Mutating a nanobody against MsrA

The target is peptide methionine sulfoxide reductase MsrA from Hymenobacter.

Target sequence: MRFVFLAFCQRRVLAGLLLGSLLLPAPLHAQSDRSTAGPAPTDTRGLAVATFGGGCFWSFEEIFEELRGVQAVVAGYSGGKVRNPSYEEVCSATTGHAESVQVYYDPRQLSYQTLLEVFLLGAHDPTTRNRQGPDAGPQYRSVAFYRTPQERQLIEAAIRRVDASHHYSSPVVTQVAAFTAFWPAESYHQGYYRLHPENPYLRHVSQPKVEKFRKAFPDRLKATAVL

Starting nanobody binder, numbered sequentially along the chain: EVQLVESGGGVVQPGRSLRLSCAASGFSLDDYVMHWVRQAPGKGLEWIGWINIIGELLYNPSLKSLVTISRDDSTNTLYLQMNSLRAEDTAIYYCARTDPDSESNFFDYWGKGTLVTVSS

Computed backbone of the complex, before any changes:
Amino acid sequence: MRFVFLAFCQRRVLAGLLLGSLLLPAPLHAQSDRSTAGPAPTDTRGLAVATFGGGCFWSFEEIFEELRGVQAVVAGYSGGKVRNPSYEEVCSATTGHAESVQVYYDPRQLSYQTLLEVFLLGAHDPTTRNRQGPDAGPQYRSVAFYRTPQERQLIEAAIRRVDASHHYSSPVVTQVAAFTAFWPAESYHQGYYRLHPENPYLRHVSQPKVEKFRKAFPDRLKATAVL
Amino acid sequence: EVQLVESGGGVVQPGRSLRLSCAASGFSLDDYVMHWVRQAPGKGLEWIGWINIIGELLYNPSLKSLVTISRDDSTNTLYLQMNSLRAEDTAIYYCARTDPDSESNFFDYWGKGTLVTVSS
């Protein structure tokens, strides 16, 4: 289990570097990027925030970035007990963390209920336990993190509505978890989808997910996403 | 073994400020999301806000301008500063700890509460 997860995570990063003719400057040596925060917004006044996991955060980040009303998306880790984890620690599947995104949005343009609909119906497959497509392990689980009792109720209601609609052939298995903290991923993970268009994982795994989201929610896309 | 003990309540005049304390024992405050909640006479519970394990704050929007949550890790004490108190702020004030593992409960431990009465 651990060897397979570690090898799978490394293949995503290594495949991108090899195809981009990039040398991995220090993927496994002593230098850690743990102190580097992602591009969180500097002014969050008037913004709401939500945190979700649903598989590889490269495609997940892009999907939410394309949603109208979203001001910023940060890729990172949440749900585990290890503080300030590295990508490699999370890849070991021993930290309890999920690859996650933290979504900063304008609640006047985008309701939490609509964000939940996008999460469950457009952003990932919420019916696979501890897996998302080719990515297996608890770090790729479907999870919605609630910050308040009201958010918990709204998540549970959204799950019930999706199950009742029979949109999926299997039940939603999304973990409904209390939010404790969000740990931004290393800076090179931020915006990865847009920065590495030649990466074969992005072209064959991530791009179809992003295109499926665009088809499911065409009226909710940012103008830049159509381009 | 886990205990939360609120203190600092009492009778205060309208317009005054009050700081409540919550002494925690049996765990470290910075390992859990900690909350303040209140219950006015004859009403349900009203969530005030939380401080998370990295010191981020979230407040009930209706109370945001009136309250400040803080934490002193050296004394393992959670604080609620309340300003410009009004009669409608009369309530029992509780601190509570998030249960990160429960499927059914948002909080796993509560204090017994401390009564604040805002009266002239």

Every structure and binding outcome here comes from computational prediction, and none is measured.

Problem 1. The starting design is the first parent, and it receives Ile54Val and Pro100Val. Binder Ile54, in CDR2, rests against target Ala181 and Trp183, while Pro100, in CDR3, grazes target Ala178 and Thr180. Does the variant hold onto the target as well as before?

Solution. Yes, it is predicted to hold on better, and it becomes the parent. Val54 keeps the same partners, and Val100 only brushes target Thr180. These contacts do not explain the gain.

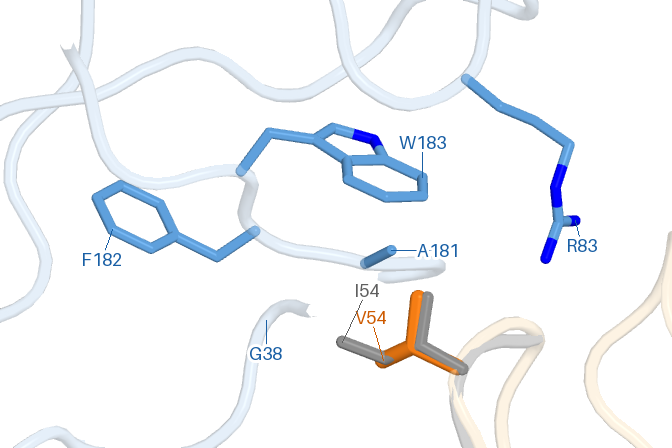
Ile54Val near target Ala181 and Trp183, with the old side chain gray, the new one orange and target residues blue. Each close-up shows one of several predicted models, with close polar atoms joined by dashes; the text counts only contacts that most of the models share.

Problem 2. This round combines Trp50Val, Thr98Met and Asn105Ser. In CDR2, Trp50 lies against target Arg147 and Phe179 and hydrogen-bonds to that arginine's backbone. In CDR3, Thr98 just reaches target Ala178, and Asn105 target Arg152. Is this version a better binder than the parent?

Solution. Yes, it is predicted to be far better, and all three mutations carry forward. Val50 hardly reaches target Arg147, but Met98 settles against target Tyr146 and Ala178, and the Ser105 backbone hydrogen-bonds to target Arg152. Binder Trp47 and Val100 gain packing against target Pro149 and Ala178 respectively. Binder Ile53 trades its hydrogen bond with target Arg83 for a backbone-to-backbone one with target Thr180. Removing a bulky ring while adding a flexible, nonpolar methionine may let the surfaces fit more closely, though no single mutation can be credited.

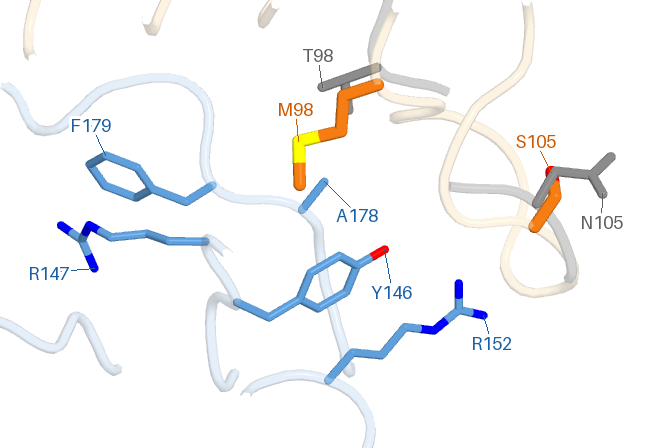
Thr98Met and Asn105Ser with target Tyr146, Arg152 and Ala178.

Problem 3. In CDR2, Asn52 lightly touches target Phe179, Thr180 and Ala181, while the Ser105 backbone bonds to target Arg152. Do Asn52Gly and Ser105Arg damage the interface?

Solution. Yes, predicted binding suffers greatly, so the parent stays. The pose shifts, Gly52 and Arg105 only skim target Thr180 and Arg152 respectively, and binder Trp47 loses target Pro149. Glycine may loosen CDR2, and the new arginine may repel the target's.

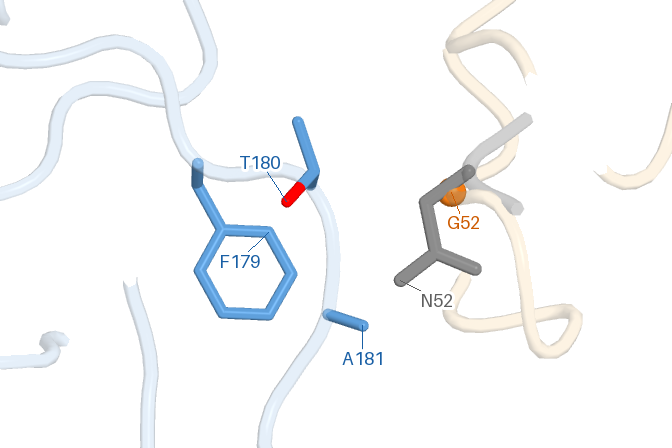
Asn52Gly beside target Phe179, Thr180 and Ala181.

Problem 4. The backbone of Asp30, in CDR1, hydrogen-bonds to target Arg83. Phe106, in CDR3, sits against target Tyr146, Thr148 and Pro149. Does a variant with Asp30Glu and Phe106Tyr outperform the parent?

Solution. No, it is predicted to underperform badly and is dropped. Glu30 scarcely touches target Arg83. Tyr106 keeps the ring's partners and adds hydrogen bonds to the backbone of target Arg147 and Thr148, but binder Ser105 loses its bond to target Arg152. Accommodating the hydroxyl may displace CDR3, costing more than the new bonds repay.

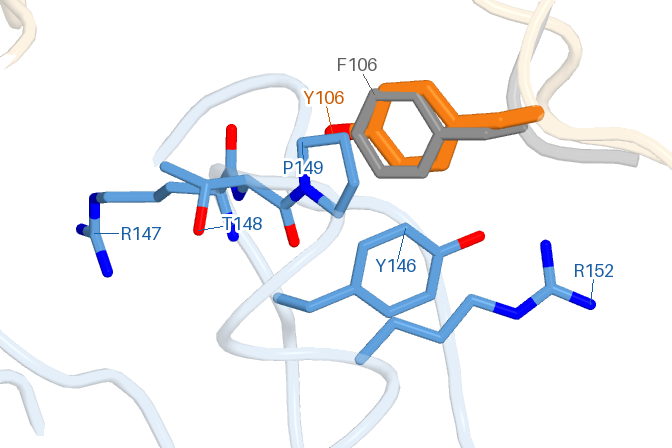
Phe106Tyr among target Tyr146, Arg147, Thr148 and Pro149.

Problem 5. The mutations are Glu56Tyr, Leu58Glu and Val100Tyr. In CDR2, Glu56 grazes target Phe179 and Leu58 leans on target Arg147, while Val100 meets target Ala178. Does the variant hold on as well as the parent?

Solution. No, its predicted hold is far weaker, and the parent stands. No reliable pose emerges, so explanations are tentative. Glutamate may be a poor substitute for leucine's nonpolar packing, even beside an arginine, and tyrosine may be too large at position 100.

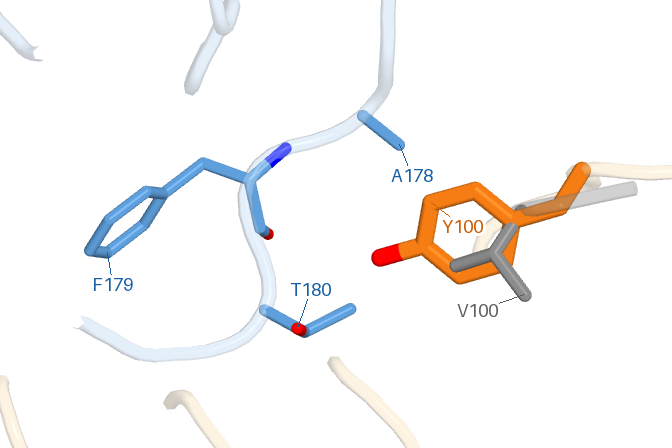
Val100Tyr, laid onto the parent's pose, near target Ala178, Phe179 and Thr180.

Problem 6. Binder Val54 contacts target Ala181 and Trp183, and the backbone of Glu103, in CDR3, hydrogen-bonds to target Arg152. Do Val54Ile and Glu103Leu make a better binder?

Solution. Yes, this is the better binder by prediction, and it becomes the parent. Ile54 has the same partners as valine. Leu103 preserves the backbone bond, which needs no particular side chain, and adds packing against target Ala177. That nonpolar contact is the likeliest source of the gain, although the round does not isolate it.

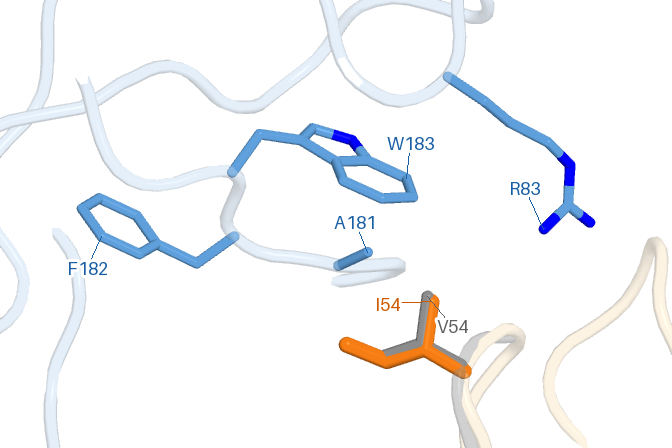
Val54Ile beside target Ala181 and Trp183.

Problem 7. Ile53, in CDR2, rests on target Thr180 and Ala181. Phe106 now contacts target Arg152 as well as Tyr146, Thr148 and Pro149. Do Ile53Thr and Phe106Ser harm the interface?

Solution. Yes, binding is expected to suffer severely, and neither is kept. The binder cannot be placed with confidence. Both mutations substitute smaller, polar side chains, which probably strips packing from two separate patches.

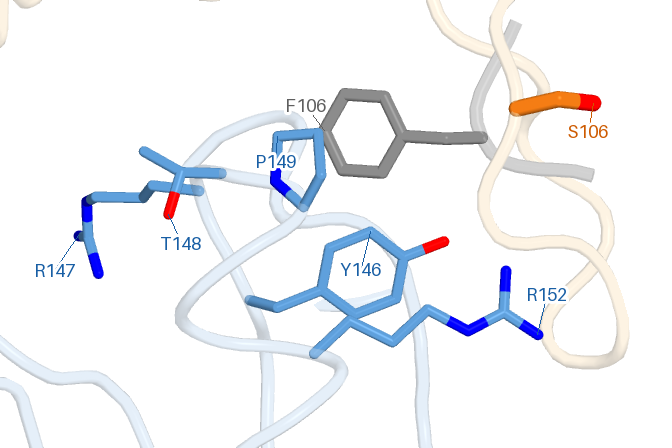
Phe106Ser with target Tyr146, Thr148, Pro149 and Arg152.

Problem 8. This round pairs Ile53Phe with Ser104Thr. Ile53 lies against target Thr180 and Ala181, while Ser104, in CDR3, brushes target Arg152. Does the variant outperform the parent?

Solution. No, it falls far short in the prediction and is set aside, with no dependable pose. A rigid aromatic ring may not fit where isoleucine does, or threonine's branch may disturb CDR3.

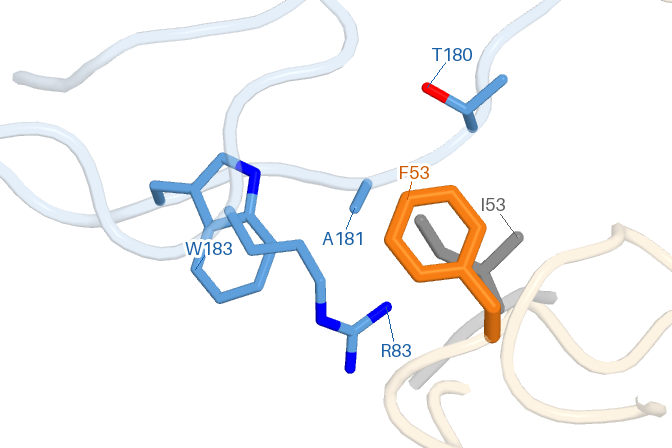
Ile53Phe near target Arg83, Thr180, Ala181 and Trp183.

Problem 9. Asp31, in CDR1, forms a salt bridge with target Arg83, and Met98 nestles against target Tyr146 and Ala178. With Asp31Trp and Met98Tyr, does the binder hold on as well as before?

Solution. No, it is predicted to hold on far less well, so the parent remains. Its placement is uncertain. Tryptophan cannot supply the salt bridge's negative charge, and tyrosine may be too stiff for the space that methionine occupies.

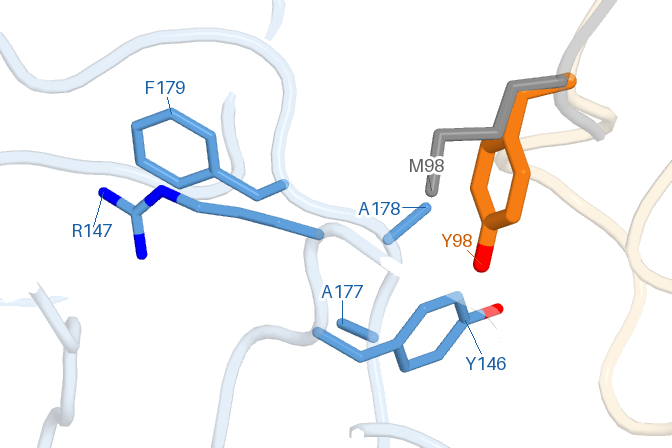
Met98Tyr, laid onto the parent's pose, near target Tyr146 and Ala178.

Problem 10. Val33, in CDR1, presses on target Thr180, and Ile53 on target Thr180 and Ala181. Is the version with Val33Pro and Ile53Pro a better binder?

Solution. No, it is modelled as a much poorer one and is discarded. The pose is different, and neither proline keeps a consistent contact with the target. Proline restricts the backbone and lacks an amide hydrogen, so it may distort either loop.

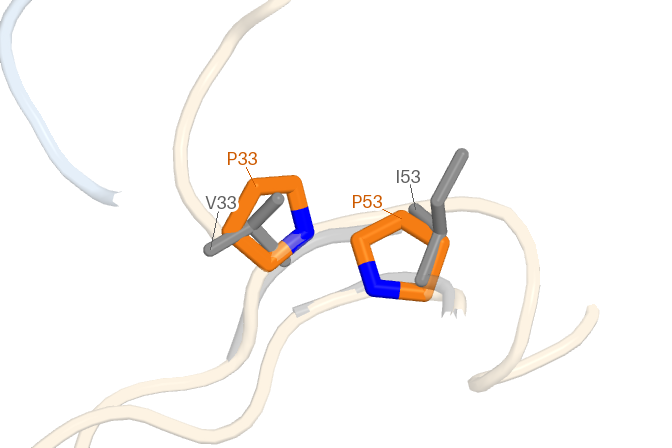
Ile53Pro and Val33Pro, with the parent laid onto the new pose and no target residue close enough to draw.

Problem 11. Ile54 touches target Ala181 and Trp183, and Phe106 touches target Tyr146, Thr148, Pro149 and Arg152. Do Ile54Val and Phe106Tyr damage the interface?

Solution. Yes, computed binding drops sharply, and the parent is retained. Val54 keeps its partners. Tyr106 again bonds to the backbone of target Arg147 and Thr148, but no longer packs against target Arg152. Binder Trp47, Val100 and Leu103 lose their packing with target Pro149, Thr180 and Ala177 respectively. Since valine served at position 54 in earlier parents, tyrosine is the stronger suspect.

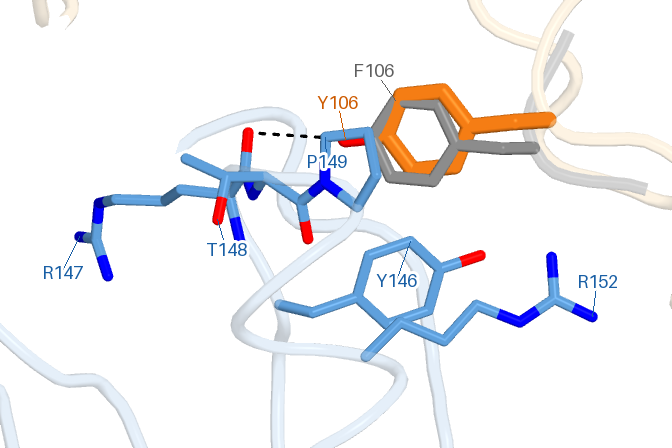
Phe106Tyr beside target Arg147, Thr148, Pro149 and Arg152.

Problem 12. The Asp30 backbone bonds to target Arg83, and Met98 lies against target Tyr146 and Ala178. Does a variant with Asp30Glu and Met98Gly outperform the parent?

Solution. No, it is predicted to do far worse and is dropped. No trustworthy pose is found. Glycine removes the whole methionine side chain, plausibly leaving a gap and a floppier CDR3, though Glu30 may contribute.

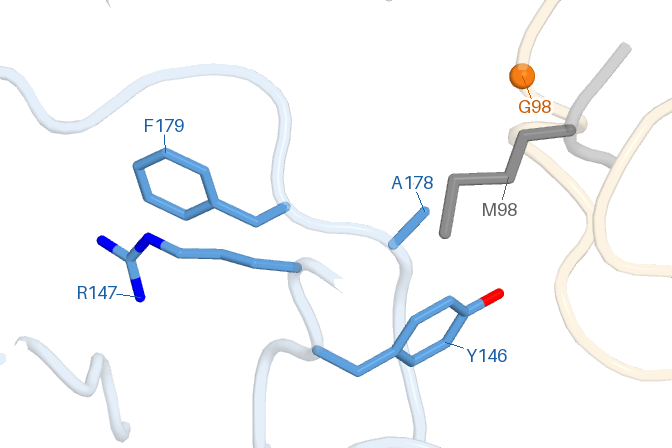
Met98Gly with target Tyr146, Arg147, Ala178 and Phe179.

Problem 13. Ile53Phe comes with Phe106Tyr. Ile53 covers target Thr180 and Ala181, and Phe106 covers target Tyr146, Thr148, Pro149 and Arg152. Does the variant keep the parent's hold?

Solution. No, its predicted hold is much weaker, and the parent stays. The pose is unresolved. Each mutation has already appeared in a much poorer variant, which suggests that these sites have little spare room.

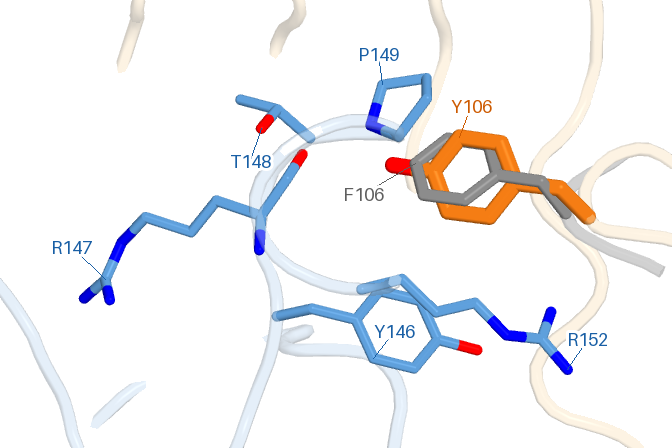
Phe106Tyr, laid onto the parent's pose, among target Tyr146, Thr148, Pro149 and Arg152.

Problem 14. Asp30 bonds through its backbone to target Arg83, and the Phe106 ring meets target Tyr146, Thr148, Pro149 and Arg152. Do Asp30Gly and Phe106Leu give a better binder?

Solution. No, the prediction is a far poorer binder, and neither is kept. Gly30 only grazes target Arg83, and Leu106 retains just target Tyr146 and Pro149. Binder Val100 and Leu103 also lose packing with target Thr180 and Ala177. Leucine is nonpolar but seems unable to span the ring's patch, and glycine may loosen CDR1.

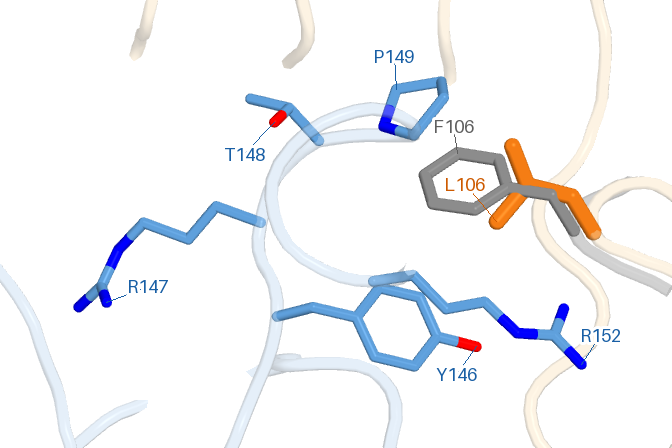
Phe106Leu with target Tyr146, Thr148, Pro149 and Arg152.

Problem 15. Val33 rests on target Thr180, and Leu58 on target Arg147. Do Val33Thr and Leu58Gly harm the interface?

Solution. Yes, predicted binding suffers heavily, so the parent is unchanged. There is no reliable pose to inspect. Threonine resembles valine in shape but brings a hydroxyl to a packing site, and glycine removes leucine's contact surface. Either could be responsible.

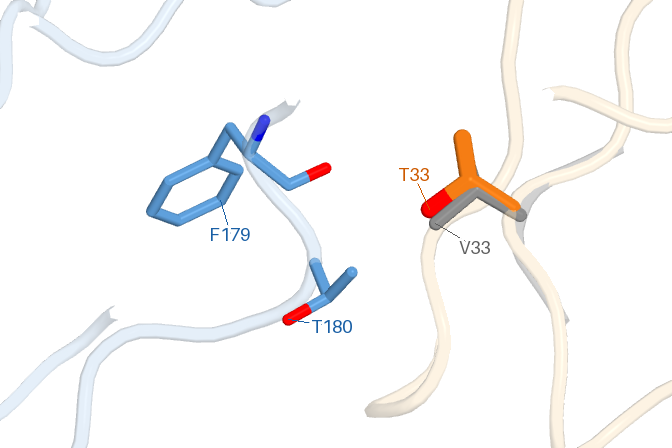
Val33Thr, laid onto the parent's pose, near target Phe179 and Thr180.

Problem 16. Ile53 contacts target Thr180 and Ala181, while Leu103 touches target Ala177 and bonds through its backbone to target Arg152. Does a variant with Ile53Phe and Leu103Asp outperform the parent?

Solution. No, it underperforms by a wide predicted margin and is set aside. As with every variant carrying Phe53, no convincing pose appears. The ring may crowd its site, and charged aspartate probably forfeits the packing against target Ala177.

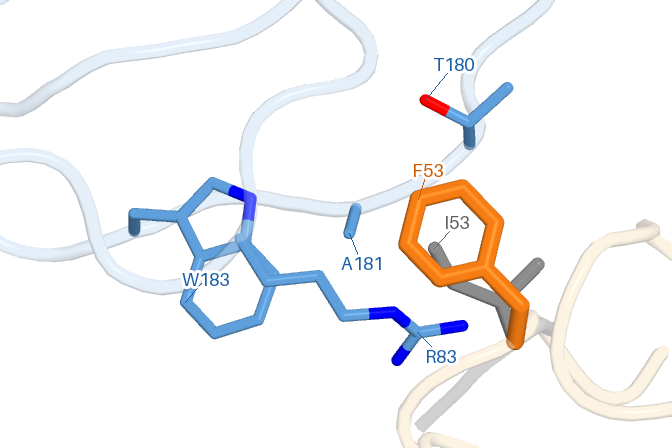
Ile53Phe beside target Thr180, Ala181 and Trp183.

The best design overall comes from round 6 and is predicted to bind far better than the start. It carries Trp50Val, Thr98Met, Pro100Val, Glu103Leu and Asn105Ser, with position 54 back at isoleucine.

Final sequence: EVQLVESGGGVVQPGRSLRLSCAASGFSLDDYVMHWVRQAPGKGLEWIGVINIIGELLYNPSLKSLVTISRDDSTNTLYLQMNSLRAEDTAIYYCARMDVDSLSSFFDYWGKGTLVTVSS

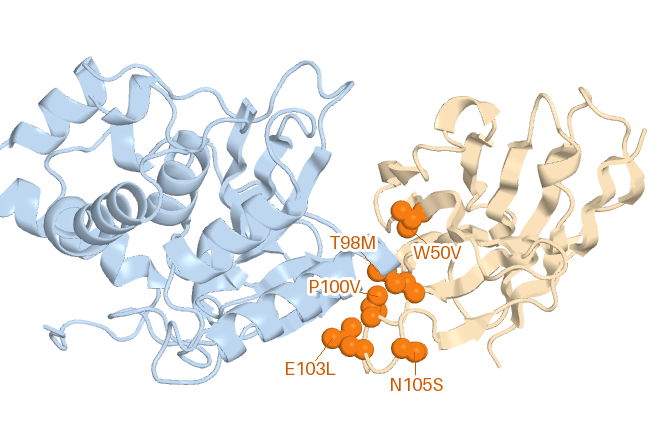
The whole final complex, with the target pale blue, the binder pale orange and side chains that differ from the start as orange spheres.

For this target, the predictions favor closely fitted nonpolar side chains. In CDR3, that means phenylalanine at 106 against target Tyr146, Thr148, Pro149 and Arg152, flexible methionine at 98 against target Tyr146 and Ala178, valine at 100 against target Ala178 and Thr180, and leucine at 103 against target Ala177. Aliphatic Val33, Ile53 and Ile54 on the binder together cover target Thr180, Ala181 and Trp183, with valine apparently also acceptable at 54. Binder Leu58 meets target Arg147, framework Trp47 meets target Thr148 and Pro149, and a small residue suffices at binder position 50.

The favored polar contacts are salt bridges from binder Asp31 and Asp101 to target Arg83 and Lys81 respectively, plus backbone hydrogen bonds from binder Asp30 to target Arg83 and from binder Leu103 and Ser105 to target Arg152.

Because mutations always come in groups, individual blame is an inference. Still, the predictions argue against tyrosine or smaller residues at binder position 106, an aromatic ring or glycine at 98, phenylalanine at 53, proline at 33 or 53, and polar residues or glycine in place of the aliphatic contacts. They favor keeping the packing intact over adding hydrogen bonds at its expense.